Mutating a minibinder against a DUF551 domain-containing protein

Target, a DUF551 domain-containing protein: MNHVRDRLKQYKDEYSKYGKYDGLYVADVLEMLEQLKDDLEQDEKENGWIPVGERMPDPDKYIAILLDNCDIPAIGRYTVDDEGGGTFRVGDQDESFLELNLFVNAWMPLPELYKED

Starting binder: NNKNKSLGEARIELIDLLEEIIEKGKNIKKAIKLLEELIKFIKKDPKKKSVKKAFRDVAKELRKILQ

Co-folded model of the target and the binder:
């Protein structure tokens, strides 16, 4: 759900009814600004990279991977062995980024596939 | 005339600019920072005339993001 888009629609509908009359208090404006800022920050966090130090992804899902000293993200997955040890692997291959001397900083979920409608 | 805009009209202009920035996927982080600065300014000087000027100044900065 896009919080900021829903919030903006709410405010536009509300202001279409009342906003042309200048009875507005500064406190009402401040409340709106605080809410919009919070919604934008939340949406940025949900669309942002997740540091490996914060949490690891669910295993065996394809994800975007951000590598140290690389300008382009890679595609890969996180795998966990029988002893609970984990590593990030390149694409659909068994080779790990660590074996290539590439160090994973962060990851994020892949977007949903394009839907033709 | 921009100087004659009400605070309500300035608020609607800000909303329209934010919608366009979000739709085009422009620098949303800068837009967030501009909102934070606007909030801080209003808390420090909540007079309607000062707030309207701050809205106009932020609107100019948001338009630069869209260019």
């Amino acid at each position: 759900m896009n919080h900021v888009r829903d919030r903006l629609k709410q405010y536009k509908d509300e202001y279409s009814k009342y906003g042309k009359y200048d009875g507005l208090y500064v406190a009402d404006v401040l409340e709106m600004l605080e809410q919009l800022k919070d919604d934008l920050e939340q949406d940025e966090k949900e669309n942002g990279w997740i540091p490996v130090g914060e949490r690891m992804p669910d295993p065996d899902k394809y994800i975007a991977i951000l590598l140290d000293n690389c300008d382009i993200p890679a595609i890969g997955r996180y795998t966990v062995d029988d002893e609970g040890g984990g590593t990030f692997r390149v694409g659909d291959q068994d080779e790990s980024f660590l074996e290539l001397n590439l160090f994973v900083n962060a990851w994020m979920p892949l977007p949903e596939l394009y839907k033709e409608d | 005339n921009n100087k004659n805009k009400s605070l309500g009209e300035a608020r609607i202009e800000l909303i329209d600019l934010l919608e366009e920035i979000i739709e085009k996927g422009k620098n949303i982080k800068k837009a967030i920072k501009l909102l934070e600065e606007l909030i801080k300014f209003i808390k420090k000087d909540p007079k309607k005339k000062s707030v309207k000027k701050a809205f106009r100044d932020v609107a100019k900065e948001l338009r630069k993001i869209l260019q």

All structures and binding effects here are computed estimates that await testing by experiment.

1. How does the binder mutant with Ile32 to Tyr and Leu38 to Tyr compare with the starting design in affinity? Prediction: It falls short, so the starting design remains the running best. Binder Ile32 rests against target Leu40 and Glu41, and binder Leu38 against target Leu33. The mutant cannot be placed reliably, but two bulky rings with polar tips may fit poorly where these aliphatic side chains of helix 2 sit.

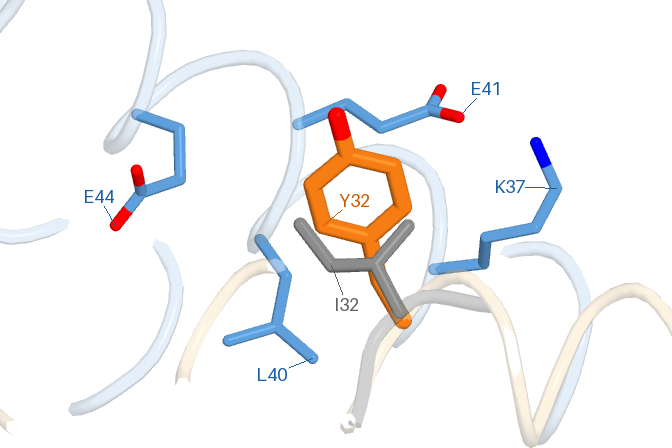
Ile32 to Tyr laid onto the earlier pose, with the old side chain gray, the new one orange, and target Lys37, Leu40, Glu41 and Glu44 blue. These views use one predicted model apiece and draw its polar contacts as dashes; a bond that most other predictions lack is treated as absent in the text.

2. Gly8 to Leu with Ile15 to Val: good idea or bad idea for binding? Prediction: Bad idea; computed binding drops. In helix 1, binder Gly8 only grazes target Gly19 and Leu24, while binder Ile15 nestles among target Leu8, Lys12 and Tyr15. No dependable model of the complex emerges. Valine may underfill its site, or leucine may crowd a spot that had no side chain.

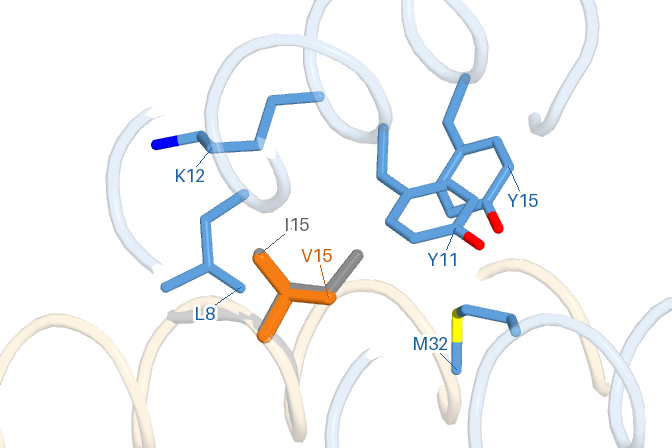
Ile15 to Val laid onto the earlier pose, near target Leu8, Lys12 and Tyr15.

3. Is Asp16 to Glu with Ile39 to Lys a gain-of-affinity pair? Prediction: No, it reduces modelled affinity. Binder Asp16 forms a salt bridge with target Lys12, and binder Ile39 lies across target Leu33, Glu34 and Lys37. The mutant's placement is uncertain. Glutamate preserves the charge at position 16, so the likelier cost is trading a hydrophobic side chain for a positive one beside target Lys37.

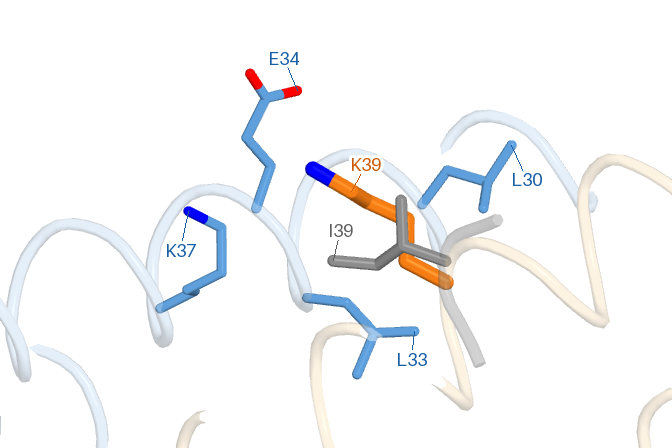
Ile39 to Lys, with target Leu30, Leu33, Glu34 and Lys37.

4. With Leu14 to Ala and Ile28 to Ala, does the binder become less sticky toward the target? Prediction: Yes, it is expected to be far less sticky. Binder Leu14 merely brushes target Met32 and Leu33, and binder Ile28 leans on target Glu44. These modest contacts do not explain so large a loss, and the mutant has no reliable pose. The larger side chains may also help hold the binder's helices together.

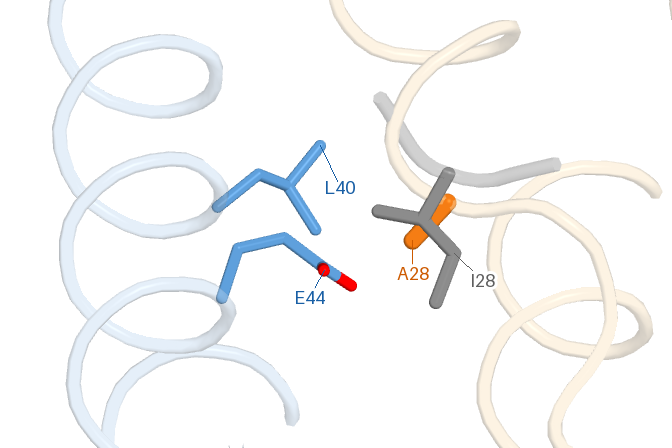
Ile28 to Ala, with target Leu40 and Glu44.

5. What do Ile15 to Leu and Glu19 to Phe mean for target engagement? Prediction: Probably little change, and neither is kept. Binder Leu15 still touches target Lys12 but exchanges target Leu8 and Tyr15 for Tyr11 and Leu36. Binder Phe19 lies against target Arg5 and Leu8, giving up the glutamate's salt bridge to target Lys12. New bridges, from binder Glu23 to target Arg5 and binder Lys48 to target Asp22, may offset that loss.

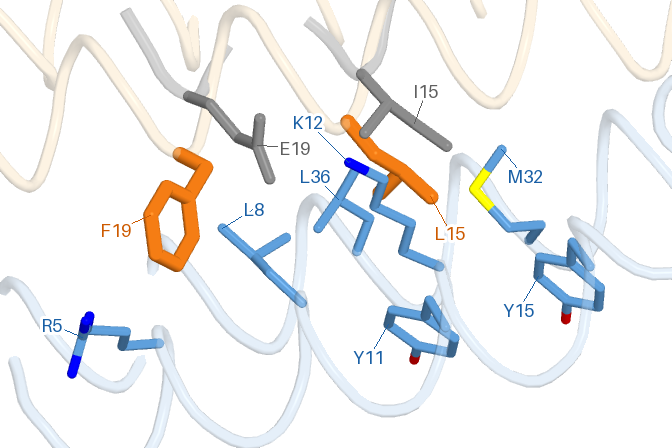
Ile15 to Leu and Glu19 to Phe, near target Arg5, Leu8, Tyr11, Lys12 and Leu36.

6. How does the mutant with Leu7 to Met and Leu35 to Trp compare with the running best? Prediction: Its computed affinity falls far short. Binder Leu7 contacts target Val29, and binder Leu35 sits against target Leu36 and Lys37. No trustworthy pose is found. Tryptophan may be too large to fit between the binder and target helices, although the methionine could contribute too.

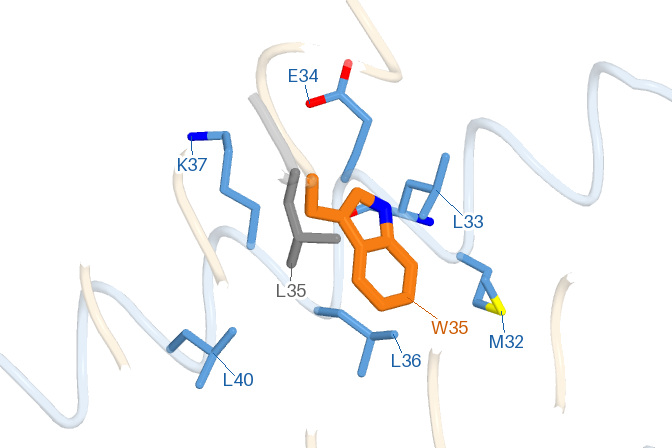
Leu35 to Trp laid onto the earlier pose, near target Leu33, Leu36, Lys37 and Leu40.

7. Ile39 to Lys with Val51 to Ile: good or bad for binding? Prediction: Bad; modelled binding weakens. Binder Val51, in helix 3, meets target Val26, while binder Ile39 covers target Leu33 and its charged neighbors. The new contacts cannot be determined. Both mutants carrying Lys39 lose ground with different partner mutations, which suggests that lysine suits this patch poorly.

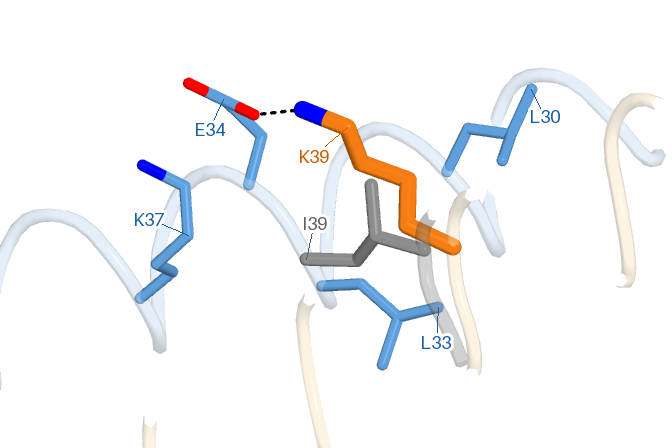
Ile39 to Lys, beside target Leu30, Leu33, Glu34 and Lys37.

8. Do Arg11 to Ala and Ile15 to Leu bring a gain in affinity? Prediction: Yes, computed affinity improves, and this mutant becomes the running best. Binder Arg11 lay against target Tyr15, Leu24 and Met32; alanine keeps only Tyr15. Binder Leu15 now reaches target Leu8, Tyr11, Lys12 and Met32. Binder Leu7 also gains target Val26, and binder Ile12 gains target Ser16. Removing a long, charged side chain from a hydrophobic patch may let helix 1 settle better, though neither mutation is tested alone.

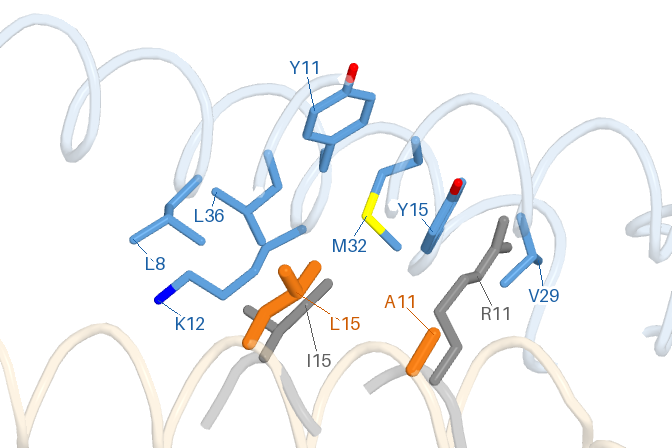
Arg11 to Ala and Ile15 to Leu, near target Leu8, Tyr11, Lys12, Tyr15 and Met32.

9. Do Leu35 to Phe and Ile42 to Ser make the binder less sticky? Prediction: Yes, it is expected to be less sticky than the running best. Binder Leu35 pressed on target Leu36, whereas phenylalanine only skims target Leu33. Binder Ser42 still meets target Leu30, but binder Ile39 and Lys43 lose it. Although binder Leu18 gains target Leu40, binder Glu36 comes near the like charge of target Glu41. Helix 2 seems to sit less snugly.

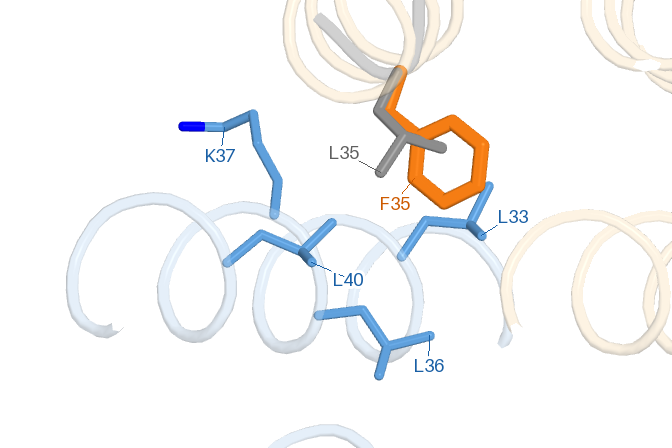
Leu35 to Phe, with target Leu33, Leu36, Lys37 and Leu40.

10. What follows for target engagement from Asp16 to Pro and Val51 to Glu? Prediction: Probably weaker engagement. Proline loses the salt bridge to target Lys12 and may distort helix 1. Glutamate hardly reaches target Val26, a hydrophobic partner better matched to valine. Binder Ser6 and Ala11 also lose contacts, and binder Glu9 approaches the negative target Asp22. New packing by binder Ile22 and Leu35 apparently does not compensate.

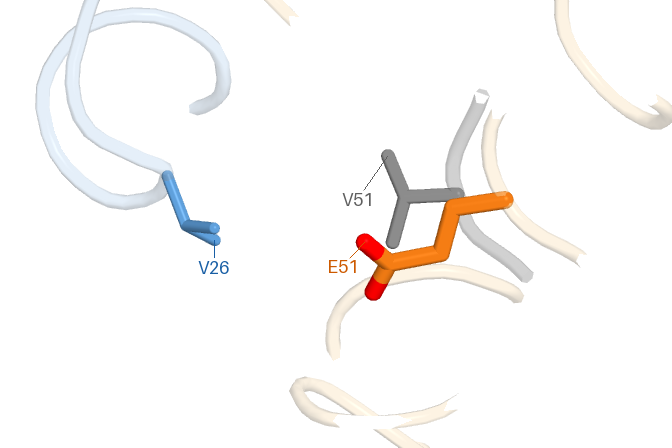
Val51 to Glu beside target Val26, with the old binder laid onto the new pose.

11. How does the mutant with Ile32 to Thr and Ile42 to Met measure up to the running best? Prediction: It matches it closely in modelled affinity and is not carried forward. Binder Thr32 keeps target Glu41 but lets go of Leu40, while binder Met42 extends beyond target Leu30 to Val29 and Leu33. Packing lost at one end of helix 2 may be balanced by packing gained at the other.

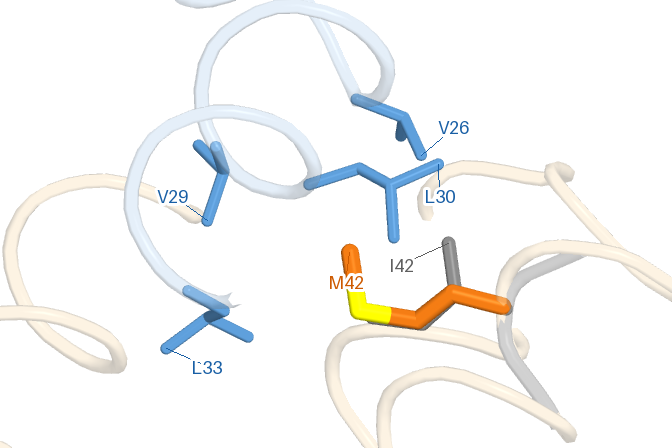
Ile42 to Met near target Val26, Val29, Leu30 and Leu33, with the old binder laid onto the new pose.

12. Ile12 to Leu with Lys48 to Pro: good idea or bad idea? Prediction: Neither, really. Computed binding holds steady, and the running best stands. Binder position 12 shifts from target Tyr15 and Ser16 to target Lys12. Proline gives up the lysine's salt bridge to target Asp22 and hydrogen bond to the backbone of target Leu24, and only grazes target Val26. The contacts do not explain why this costs so little.

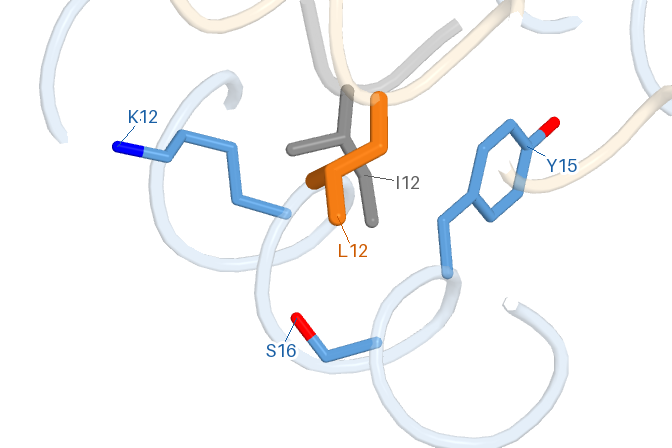
Ile12 to Leu, with target Lys12, Tyr15 and Ser16.

13. Are Ser6 to Thr and Glu36 to Asp a gain-of-affinity combination? Prediction: No, modelled affinity is about the same, and neither is kept. In the binder's opening loop, threonine does what serine did, hydrogen bonding to the backbone of target Gly19 and touching target Asp22. Binder Asp36 stays against target Lys37 and adds a salt bridge to it, perhaps worth little because water competes for both charges.

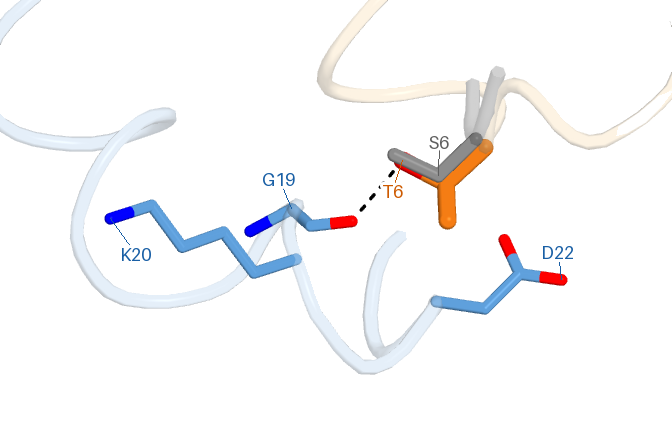
Ser6 to Thr, with target Gly19, Lys20 and Asp22.

14. With Glu36 to Asp and Phe55 to Met, is the binder less sticky? Prediction: No, it is expected to be about equally sticky, so the running best is unchanged. Binder Asp36 again bridges to target Lys37. Binder Met55 retains target Val29 but loses the ring's contact with target Leu33, amid small shifts elsewhere. A flexible hydrophobic side chain appears acceptable here, at least in this pairing.

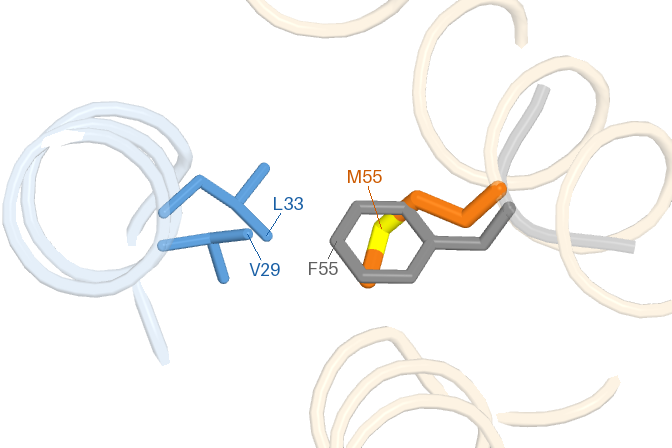
Phe55 to Met, with target Val29 and Leu33.

15. What is the consequence of Ile39 to Leu and Lys48 to Leu for target engagement? Prediction: Probably far weaker engagement. Binder Ile39 spans target Leu30, Leu33, Glu34 and Lys37, and binder Lys48 makes polar links to target Asp22 and Leu24. The mutant cannot be positioned with confidence. Since the Pro48 mutant tolerates losing those links, the altered branching at position 39, or leucine in particular at 48, may be responsible.

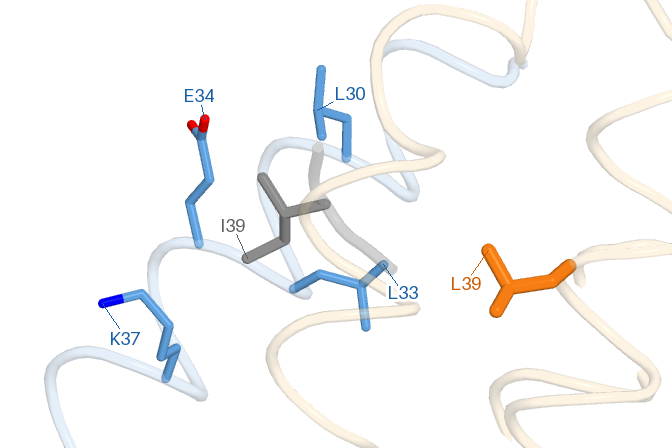
Ile39 to Leu laid onto the earlier pose, near target Leu30, Leu33, Glu34 and Lys37.

16. Leu15 to Met with Ser50 to His: good or bad for binding? Prediction: Good; computed affinity rises greatly, and this mutant becomes the running best. Binder Met15 keeps target Leu8, Tyr11, Lys12 and Met32 and adds target Tyr15 and Leu36. Binder Glu9 gains target Gly19, binder Ile22 gains target Val4, and binder Leu35 moves from target Leu36 to Lys37. Neither serine nor histidine at binder position 50 touches the target steadily. Long, flexible methionine plausibly fills the hydrophobic pocket better, though an indirect effect of His50 cannot be excluded.

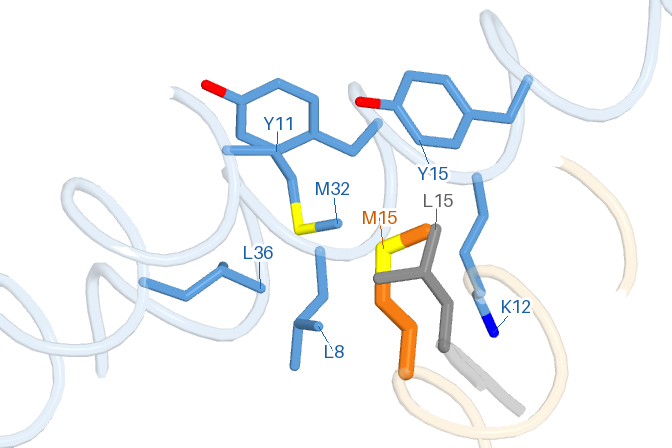
Leu15 to Met, with target Leu8, Tyr11, Lys12, Tyr15, Met32 and Leu36.

17. Does Leu7 to Ile with Glu36 to Ser raise affinity? Prediction: No, it lowers modelled affinity. Binder Leu7 contacts target Val26 and Val29, and its backbone hydrogen bonds to target Asp22; isoleucine retains only Val29. Serine scarcely reaches target Lys37, where glutamate rested. Binder Glu9 and Ile22 lose their recent gains, and binder Lys48 its salt bridge to target Asp22. Branching close to the backbone at position 7 may unsettle this region.

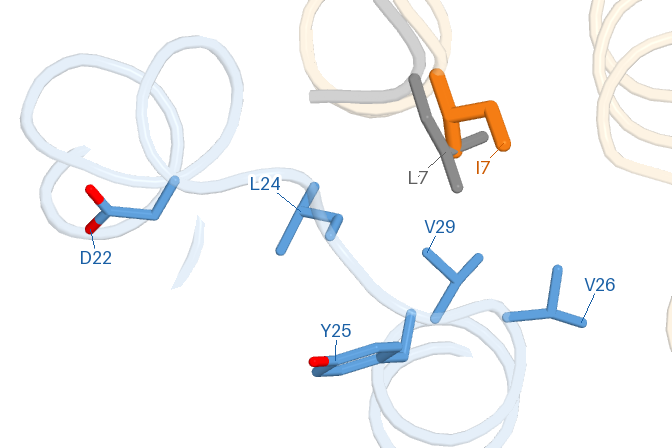
Leu7 to Ile, near target Asp22, Val26 and Val29.

18. Does the binder become less sticky with Leu7 to Ile and Lys48 to Tyr? Prediction: Yes, it is expected to be far less sticky. In the running best, binder Leu7 and Lys48 both engage target Asp22 and Val26, and the lysine also bonds to the backbone of target Leu24. No reliable pose emerges. Changing both may disrupt the hold on this target loop, with tyrosine adding bulk while removing the complementary charge.

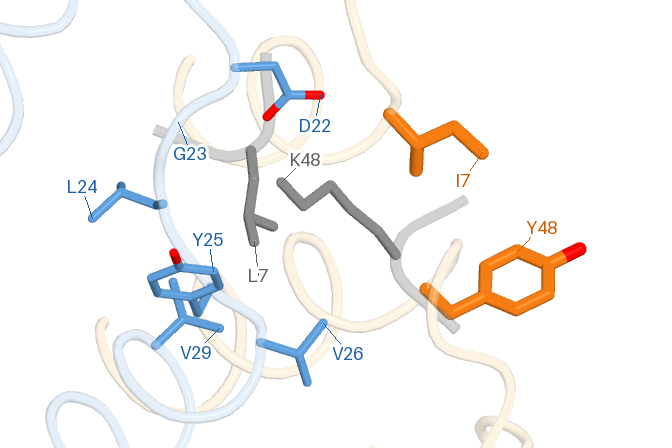
Leu7 to Ile and Lys48 to Tyr laid onto the earlier pose, near target Asp22, Leu24, Val26 and Val29.

The best design overall is mutant 16, which differs from the start by Arg11 to Ala, Ile15 to Met and Ser50 to His. It is predicted to bind far better than the starting design, and its interface is modelled with confidence.

Final binder: NNKNKSLGEAAIELMDLLEEIIEKGKNIKKAIKLLEELIKFIKKDPKKKHVKKAFRDVAKELRKILQ

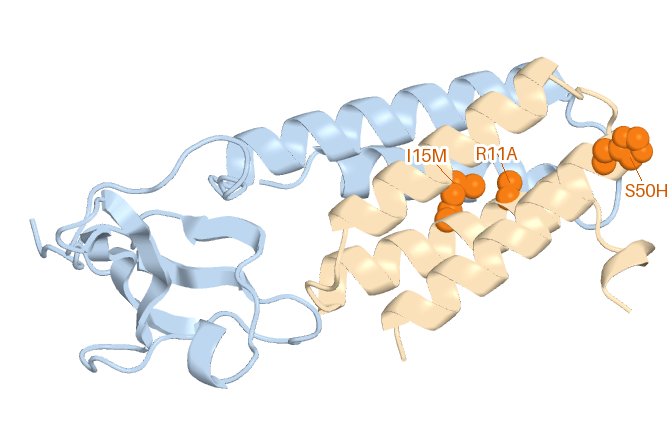
The whole final complex, with the target pale blue, the binder pale orange and the side chains that differ from the start as orange spheres.

What does this target want from a binder? The predictions favor closely fitted hydrophobic side chains bordered by complementary charges. On binder helix 1, that means methionine at 15, in the pocket lined by target Leu8, Tyr11, Tyr15, Met32 and Leu36, together with a small alanine at 11 and leucine at 7. On helix 2, they favor binder Leu35, Leu38 and Ile39 along the target stretch from Leu30 to Lys37, with binder Ile28 and Ile32 at target Leu40. Hydrophobic residues at binder positions 42, 51 and 55 cover target Leu30, Val26 and Val29, and methionine appears tolerated at 42 and 55. Around the edge, binder Asp16 and Glu19 pair with target Lys12, binder Lys43 with target Glu34, and binder Lys48 and Lys52 with target Asp22.

The predictions disfavor binders with aromatic rings at 32, 35, 38 or 48, a charge in place of Ile39 or Val51, proline at 16, or alanines at 14 and 28. Even conservative replacements of binder Leu7 and Ile39 occur only in mutants predicted to bind more weakly. Because every mutant carries two mutations, each preference at a single position remains an inference.